# Mutating a nanobody against a Streptomyces peptidoglycan-binding domain-containing protein

Target: TPTPTPPAADPDGPGTLREGATGPEVTELQERLLRIPDVYRDGSTSGRYDPALTAAVARFQLWYGIRGDETGVYGNDTRLALESRTAPVVD

Starting nanobody, numbered sequentially: DVQLQESGGGLVQAGGSLRLSCAASGSISDFEITGWWRQAPGKEREFVARIMNGGGTLLADSVKGRFTISIDSAENTLALQMNRLKPEDTAVYYCFALDDRLYWGQGTQVTVSS

A model of the two together, with the target as the first chain:
């Protein structure tokens, strides 16, 4: 029986975020994505990794050619690419 | 509510060709980005290709020069033409479509025998 969705855990290491995650790490992701043109449409800083955030992460990955992480999952490759394109988030 | 359905999978000898299609319950042309992933038994999922609504394409290095991705507006399908197939291309191929949400198909098996 095929698995229609990606595996629950990303083997790339700790700090991987996916739909269902909550917390300040998700808020930081949201804040960084809002700084990339046209990636996180109608986005928020809710701290909840909802389907809209999944779409935004996927759009970032697919537009910028990030192929090392599962589409829609914020893993190490996506984090490095996003952080390189945005200034650190500070209080 | 979008549903995606792949077709065109099957068994083929190495060196052969297959053409996969992905149909959407709505119009495939309305999606901003559509594409393909694959997963071989016991391996992590692997990006294959994607095409943007404007026609821009990106293919994985492992399939460049052998696979072509396109949208067939007349048939309302996303297509993946796979040429010079290798046993390493054996996998379940999943289509995806992105607009305000990310949608996945159920997958179609491609098996390449040596």

All structures and binding effects here are computed, not measured.

## Round 1: R50D, L59V, L98E, D99H

Problem: The nanobody's Arg50, Leu59 and Asp99 hydrogen-bond to target Leu62, Arg67 and Arg59 respectively; its Leu98 rests on target Ala55, Ala58 and Arg59. What happens to binding in this variant?

Solution: It likely falls sharply, with no reliable pose. The new carboxylates may suit these largely nonpolar contacts poorly. The starting design remains the reference.

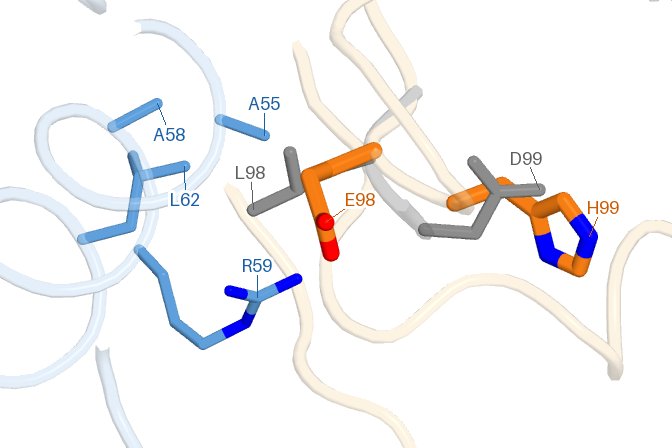
L98E and D99H overlaid on the earlier pose near target Ala55, Ala58 and Arg59, with old side chains gray, new ones orange and target residues blue. In every panel, a dashed line is a polar contact in that particular model; only those that persist from model to model count as bonds in the text.

## Round 2: I33R, L59Y, L102T

Problem: Our Ile33 touches target Leu62 and Trp63, our Leu59 bonds to target Arg67, and our Leu102 meets target Ala58 and Thr71. Should these mutations raise or lower binding?

Solution: Lower it greatly, most likely. No convincing complex emerges; arginine may be too polar for that hydrophobic patch.

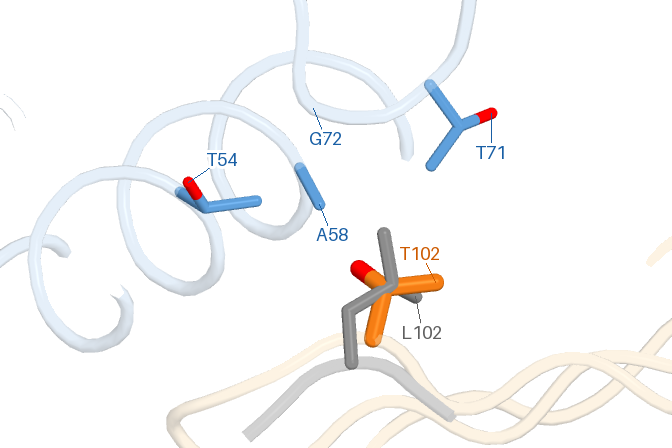
L102T overlaid near target Ala58 and Thr71.

## Round 3: D99N, R101G, L102T

Problem: Our Asp99 bonds to target Arg59, our Arg101 touches target Pro51, and our Leu102 meets target Ala58 and Thr71. Does predicted binding go down?

Solution: Yes, steeply, and placement is uncertain. Glycine may loosen the CDR3 loop, which carries all three.

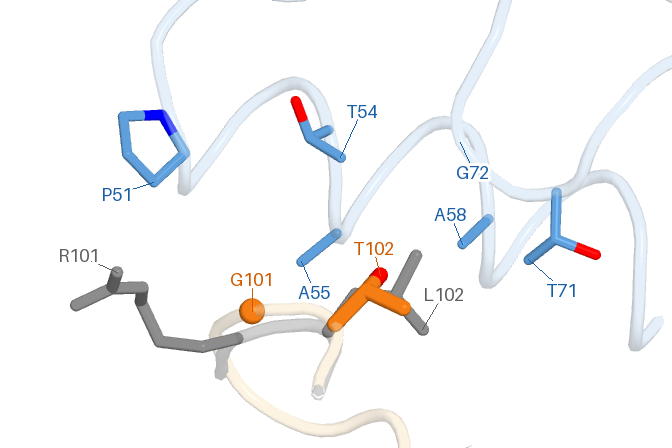
L102T and R101G overlaid near target Pro51, Ala58 and Thr71.

## Round 4: L58F, F96Y, D99A

Problem: Our Leu58, Phe96 and Asp99 contact target Gly65, Leu62 and Arg59 respectively. What happens to binding?

Solution: It likely drops a long way. Without a dependable structure, crowding by the larger aromatics is only a guess.

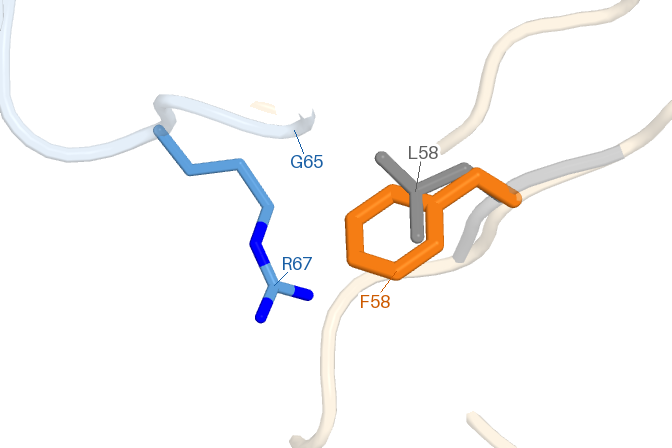
L58F overlaid near target Gly65 and Arg67.

## Round 5: R50Y, L58V, L98I

Problem: Our Arg50 bonds to target Leu62, our Leu58 touches target Gly65, and our Leu98 covers target Ala55, Ala58 and Arg59. Should binding rise or fall against the reference?

Solution: Rise greatly, most likely, making this the new reference. Our Tyr50 keeps the packing and backbone hydrogen bond with target Leu62, which our Phe47 now also touches. Our Val58 grazes target Arg67, and our Ile98 rests on target Ala58. Better burial of target Leu62 may outweigh lost polar links to target Glu70 and Arg67, though no mutation is isolated.

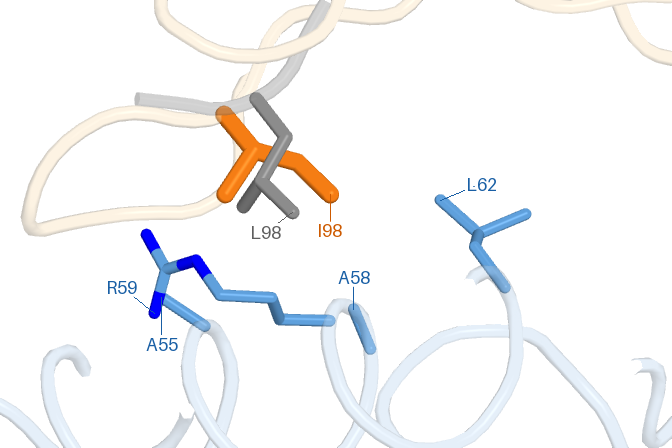
L98I beside target Ala55, Ala58 and Arg59.

## Round 6: E32Q, D99F, D100W, L102R

Problem: Our Glu32 forms salt bridges with target Arg41 and Arg59, and our Asp99 bonds to the latter. Our Asp100 grazes target Ala55; our Leu102 meets target Thr54 and Thr71. Does predicted binding decrease?

Solution: Yes, severely, leaving no credible pose. Removing acids and adding arginine probably sits badly with the target's arginines.

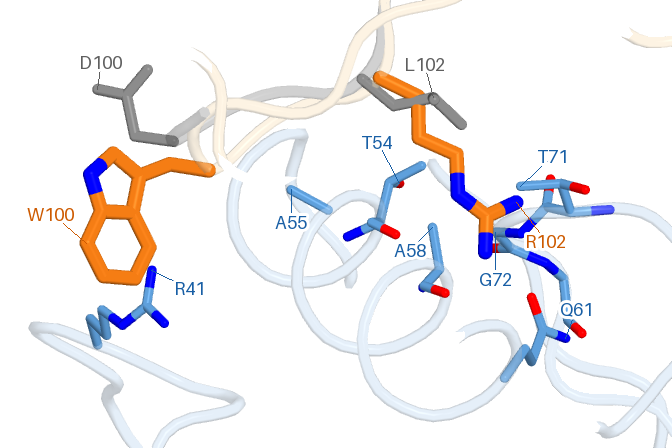
L102R and D100W overlaid near target Thr54, Ala55 and Thr71.

## Round 7: M52Q, D100N, L102I

Problem: Our Met52 lies against target Trp63, our Asp100 brushes target Pro51, Ala52 and Ala55, and our Leu102 meets target Thr54 and Thr71. What becomes of binding?

Solution: It likely goes down. Our Ile102 now covers target Thr54, Ala55 and Ala58, and our Asn100 stays peripheral. However, our Gln52 only skims target Trp63 and our Ile98 leaves target Ala58, losses that may explain the decline.

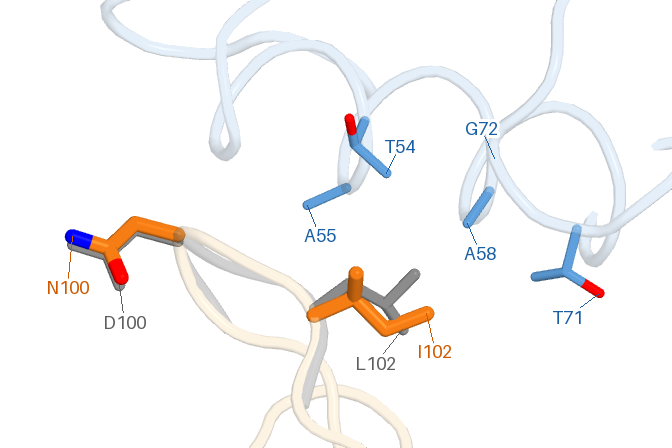
L102I and D100N beside target Thr54, Ala55 and Ala58.

## Round 8: Y50H, F96P, D100W, L102Y

Problem: Our Tyr50 and Phe96 press against target Leu62, our Asp100 grazes target Ala55, and our Leu102 meets target Thr54 and Thr71. Would you expect stronger or weaker binding?

Solution: Much weaker, most likely, with no settled pose. Proline may distort the strand leading into CDR3.

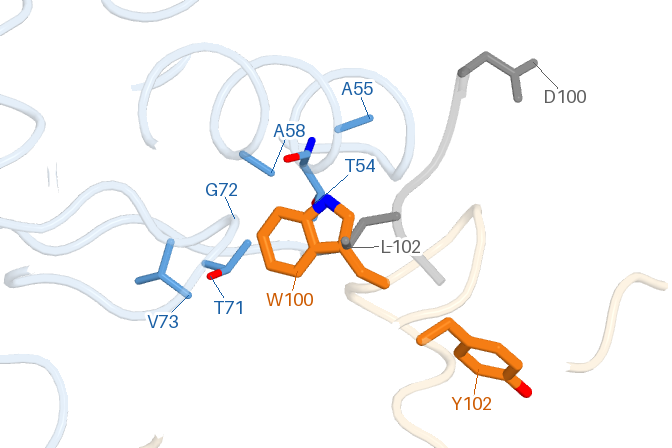
D100W and L102Y overlaid near target Thr54, Ala55 and Thr71.

## Round 9: E32W, Y50W, M52V, L102Y

Problem: Our Glu32 pairs with target Arg41 and Arg59; our Tyr50, Met52 and Leu102 touch target Leu62, Trp63 and Thr71 respectively. Does predicted binding fall?

Solution: Yes, heavily. The arrangement is unresolved, but lost charge pairing and added bulk are plausible causes.

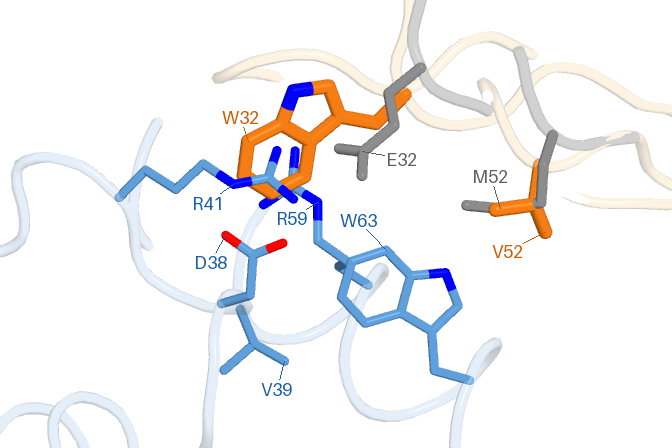
E32W and M52V overlaid near target Arg41, Arg59 and Trp63.

## Round 10: Y50R, G56S, V58L, I98L

Problem: Our Tyr50 and Ile98 touch target Leu62 and Ala58 respectively, our Val58 grazes target Arg67, and our Gly56 has no lasting contact. What happens to binding?

Solution: It likely drops sharply. This undoes round 5 and adds Ser56, which also lacks a steady partner. Our leucines regain broader contacts and our Arg45 again pairs with target Glu70, but our Phe47 leaves target Leu62. Covering that leucine may matter more than accumulating contacts.

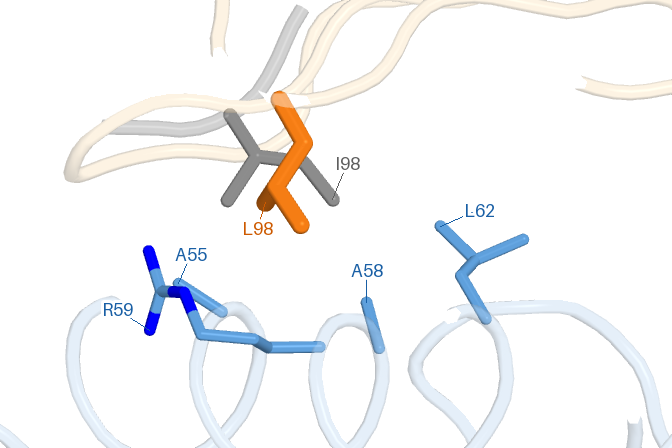
I98L beside target Ala55, Ala58 and Arg59.

## Round 11: E32H, I98S, D99I

Problem: Our Glu32 and Asp99 both engage target Arg59, and our Ile98 touches target Ala58. Should these mutations raise or lower binding?

Solution: Lower it substantially, most likely. No trustworthy pose appears, perhaps because both acids near that arginine vanish.

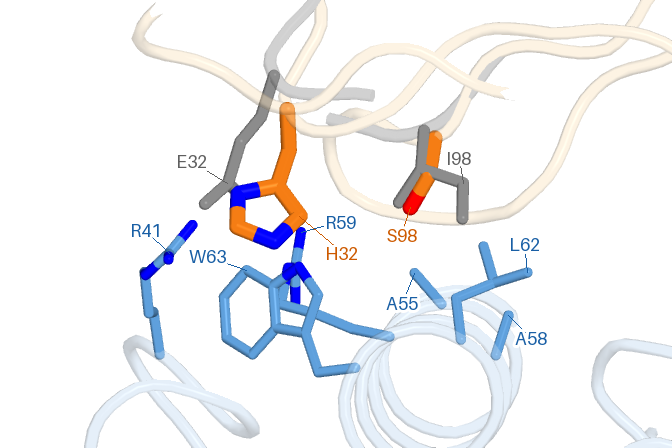
E32H and I98S overlaid near target Arg41, Ala58 and Arg59.

## Round 12: E32Q, Y50H, I98F, L102G

Problem: Our Glu32 pairs with target Arg41 and Arg59; our Tyr50, Ile98 and Leu102 touch target Leu62, Ala58 and Thr71 respectively. Does predicted binding weaken?

Solution: Yes, greatly, and docking is uncertain. Glutamine cannot form salt bridges and glycine offers no side chain; either could contribute.

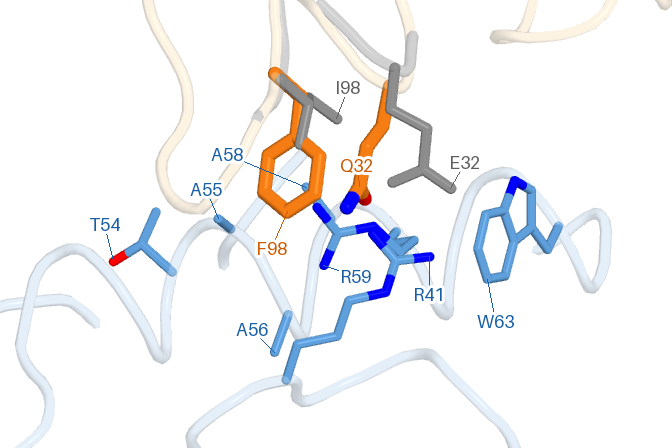
I98F and E32Q overlaid near target Arg41, Ala58 and Arg59.

## Round 13: Y50I, R101W, L102H

Problem: Our Tyr50, Arg101 and Leu102 touch target Leu62, Pro51 and Thr71 respectively. How does binding respond?

Solution: It likely plunges, with no reliable pose. Isoleucine cannot supply tyrosine's side-chain hydrogen bond, which is one possible cause.

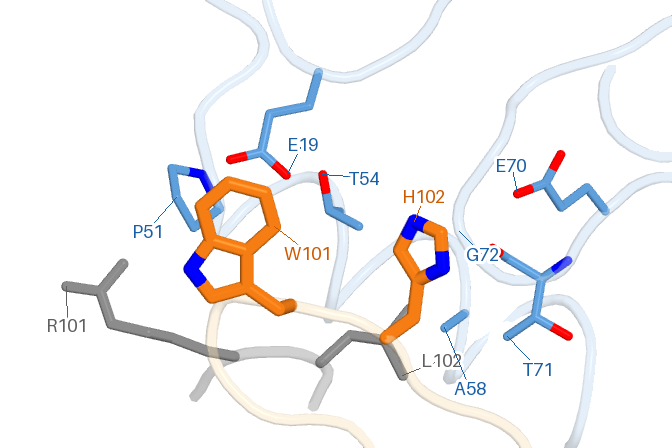
L102H and R101W beside target Pro51, Thr54 and Thr71.

## Round 14: V58A, F96I, L102V

Problem: Our Val58 grazes target Arg67, our Phe96 touches target Leu62, and our Leu102 meets target Thr54 and Thr71. Should binding rise or fall?

Solution: Fall steeply, most likely. The geometry is unclear, but shrinking all three together may leave gaps.

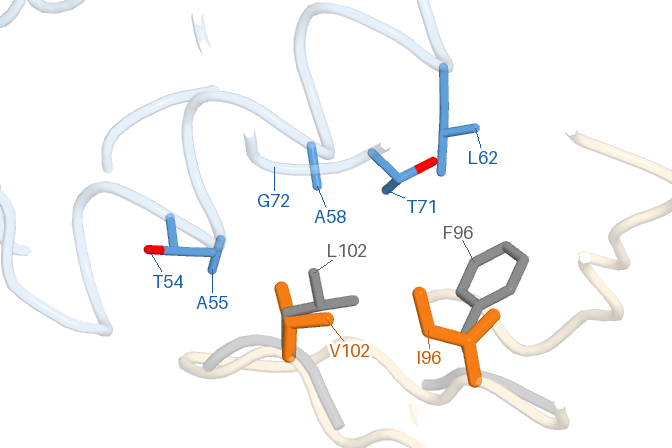
L102V and F96I beside target Thr54, Leu62 and Thr71.

## Round 15: I33M, I98S, R101H

Problem: Our Ile33 nestles against target Arg59, Leu62 and Trp63; our Ile98 and Arg101 touch target Ala58 and Pro51 respectively. Does predicted binding go down?

Solution: Yes, by a lot, without a convincing complex. Losing both branched isoleucines may loosen the hydrophobic fit.

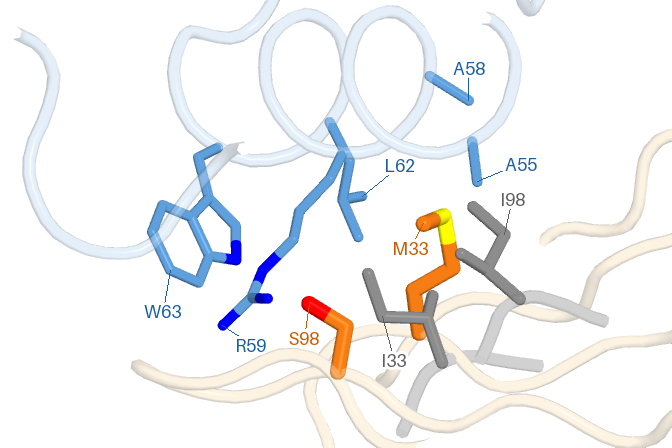
I33M and I98S beside target Ala58, Leu62 and Trp63.

## Round 16: I33R, D100S, R101E, L102P

Problem: Our Ile33, Arg101 and Leu102 touch target Leu62, Pro51 and Thr71 respectively, while our Asp100 grazes target Ala55. What happens to binding?

Solution: It likely falls far, with placement unresolved. As in round 2, our Arg33 may bring charge into a hydrophobic patch; proline could also distort CDR3.

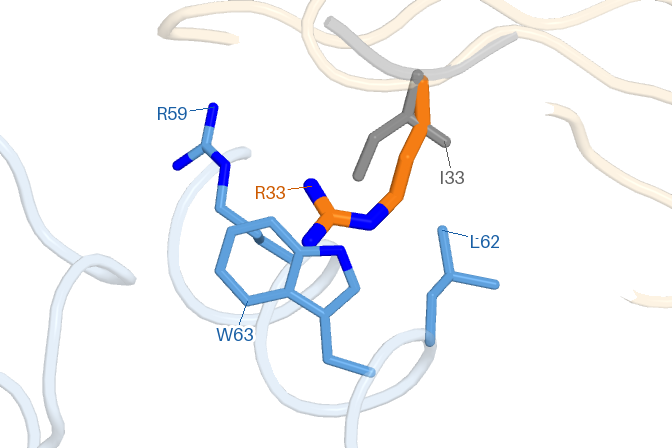
I33R overlaid near target Arg59, Leu62 and Trp63.

## Round 17: M52Q, F96A, D100N, L102I

Problem: Our Met52 and Phe96 touch target Trp63 and Leu62 respectively, our Asp100 grazes target Ala55, and our Leu102 meets target Thr54 and Thr71. Should these mutations raise or lower binding?

Solution: Raise it, most likely, so all four are kept. Our Gln52 rests on target Trp63, our Asn100 stays peripheral, and our Ile102 covers target Thr54, Ala55 and Ala58.

Only F96A separates this variant from round 7, so it makes the difference in this background. Our Ala96 has no lasting target contact, but our Trp37 now reaches target Leu62. Removing the phenyl ring may make room for that tryptophan.

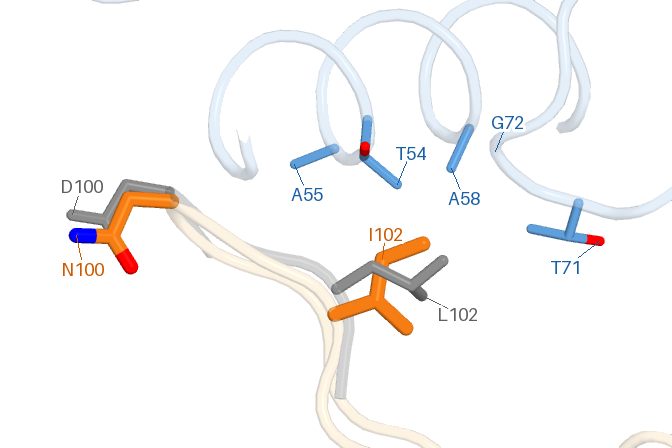
L102I and D100N beside target Thr54, Ala55 and Ala58.

## What the target wants

The best design, from round 17, carries R50Y, M52Q, L58V, F96A, L98I, D100N and L102I. It is predicted to bind far better than the start, with moderate confidence in its interface.

Final nanobody: DVQLQESGGGLVQAGGSLRLSCAASGSISDFEITGWWRQAPGKEREFVAYIQNGGGTVLADSVKGRFTISIDSAENTLALQMNRLKPEDTAVYYCAAIDNRIYWGQGTQVTVSS

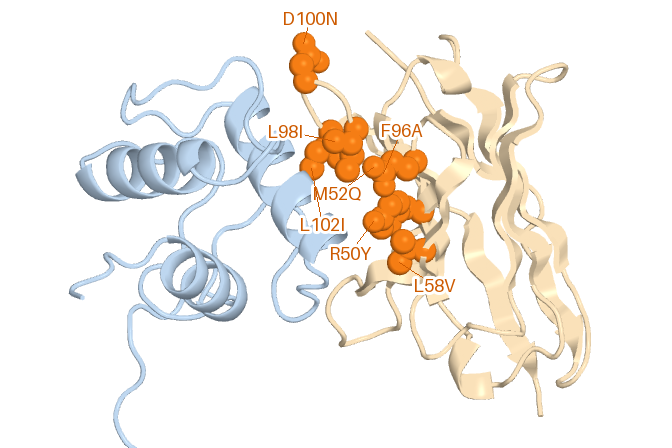
The final complex, with the target pale blue, the binder pale orange and mutated side chains as orange spheres.

The predictions favor hydrophobic cover for target Leu62, supplied by the nanobody's Ile33, Trp37, Phe47 and Tyr50. They also favor keeping our acidic Glu32 opposite target Arg41 and Arg59, and an aliphatic residue at our position 102 against the target helix around Thr54. Our Gln52 adds contact with target Trp63, our Arg101 with target Pro51, and our Asp99 a backbone hydrogen bond with target Arg59. Small Ala96 helps the nanobody alongside Gln52, Asn100 and Ile102, but is untested alone.

The predictions disfavor variants that remove the nanobody's Glu32 or Asp99, put charge at its position 33, or introduce proline into CDR3. Those mutations always arrive with others, so each warning is an inference.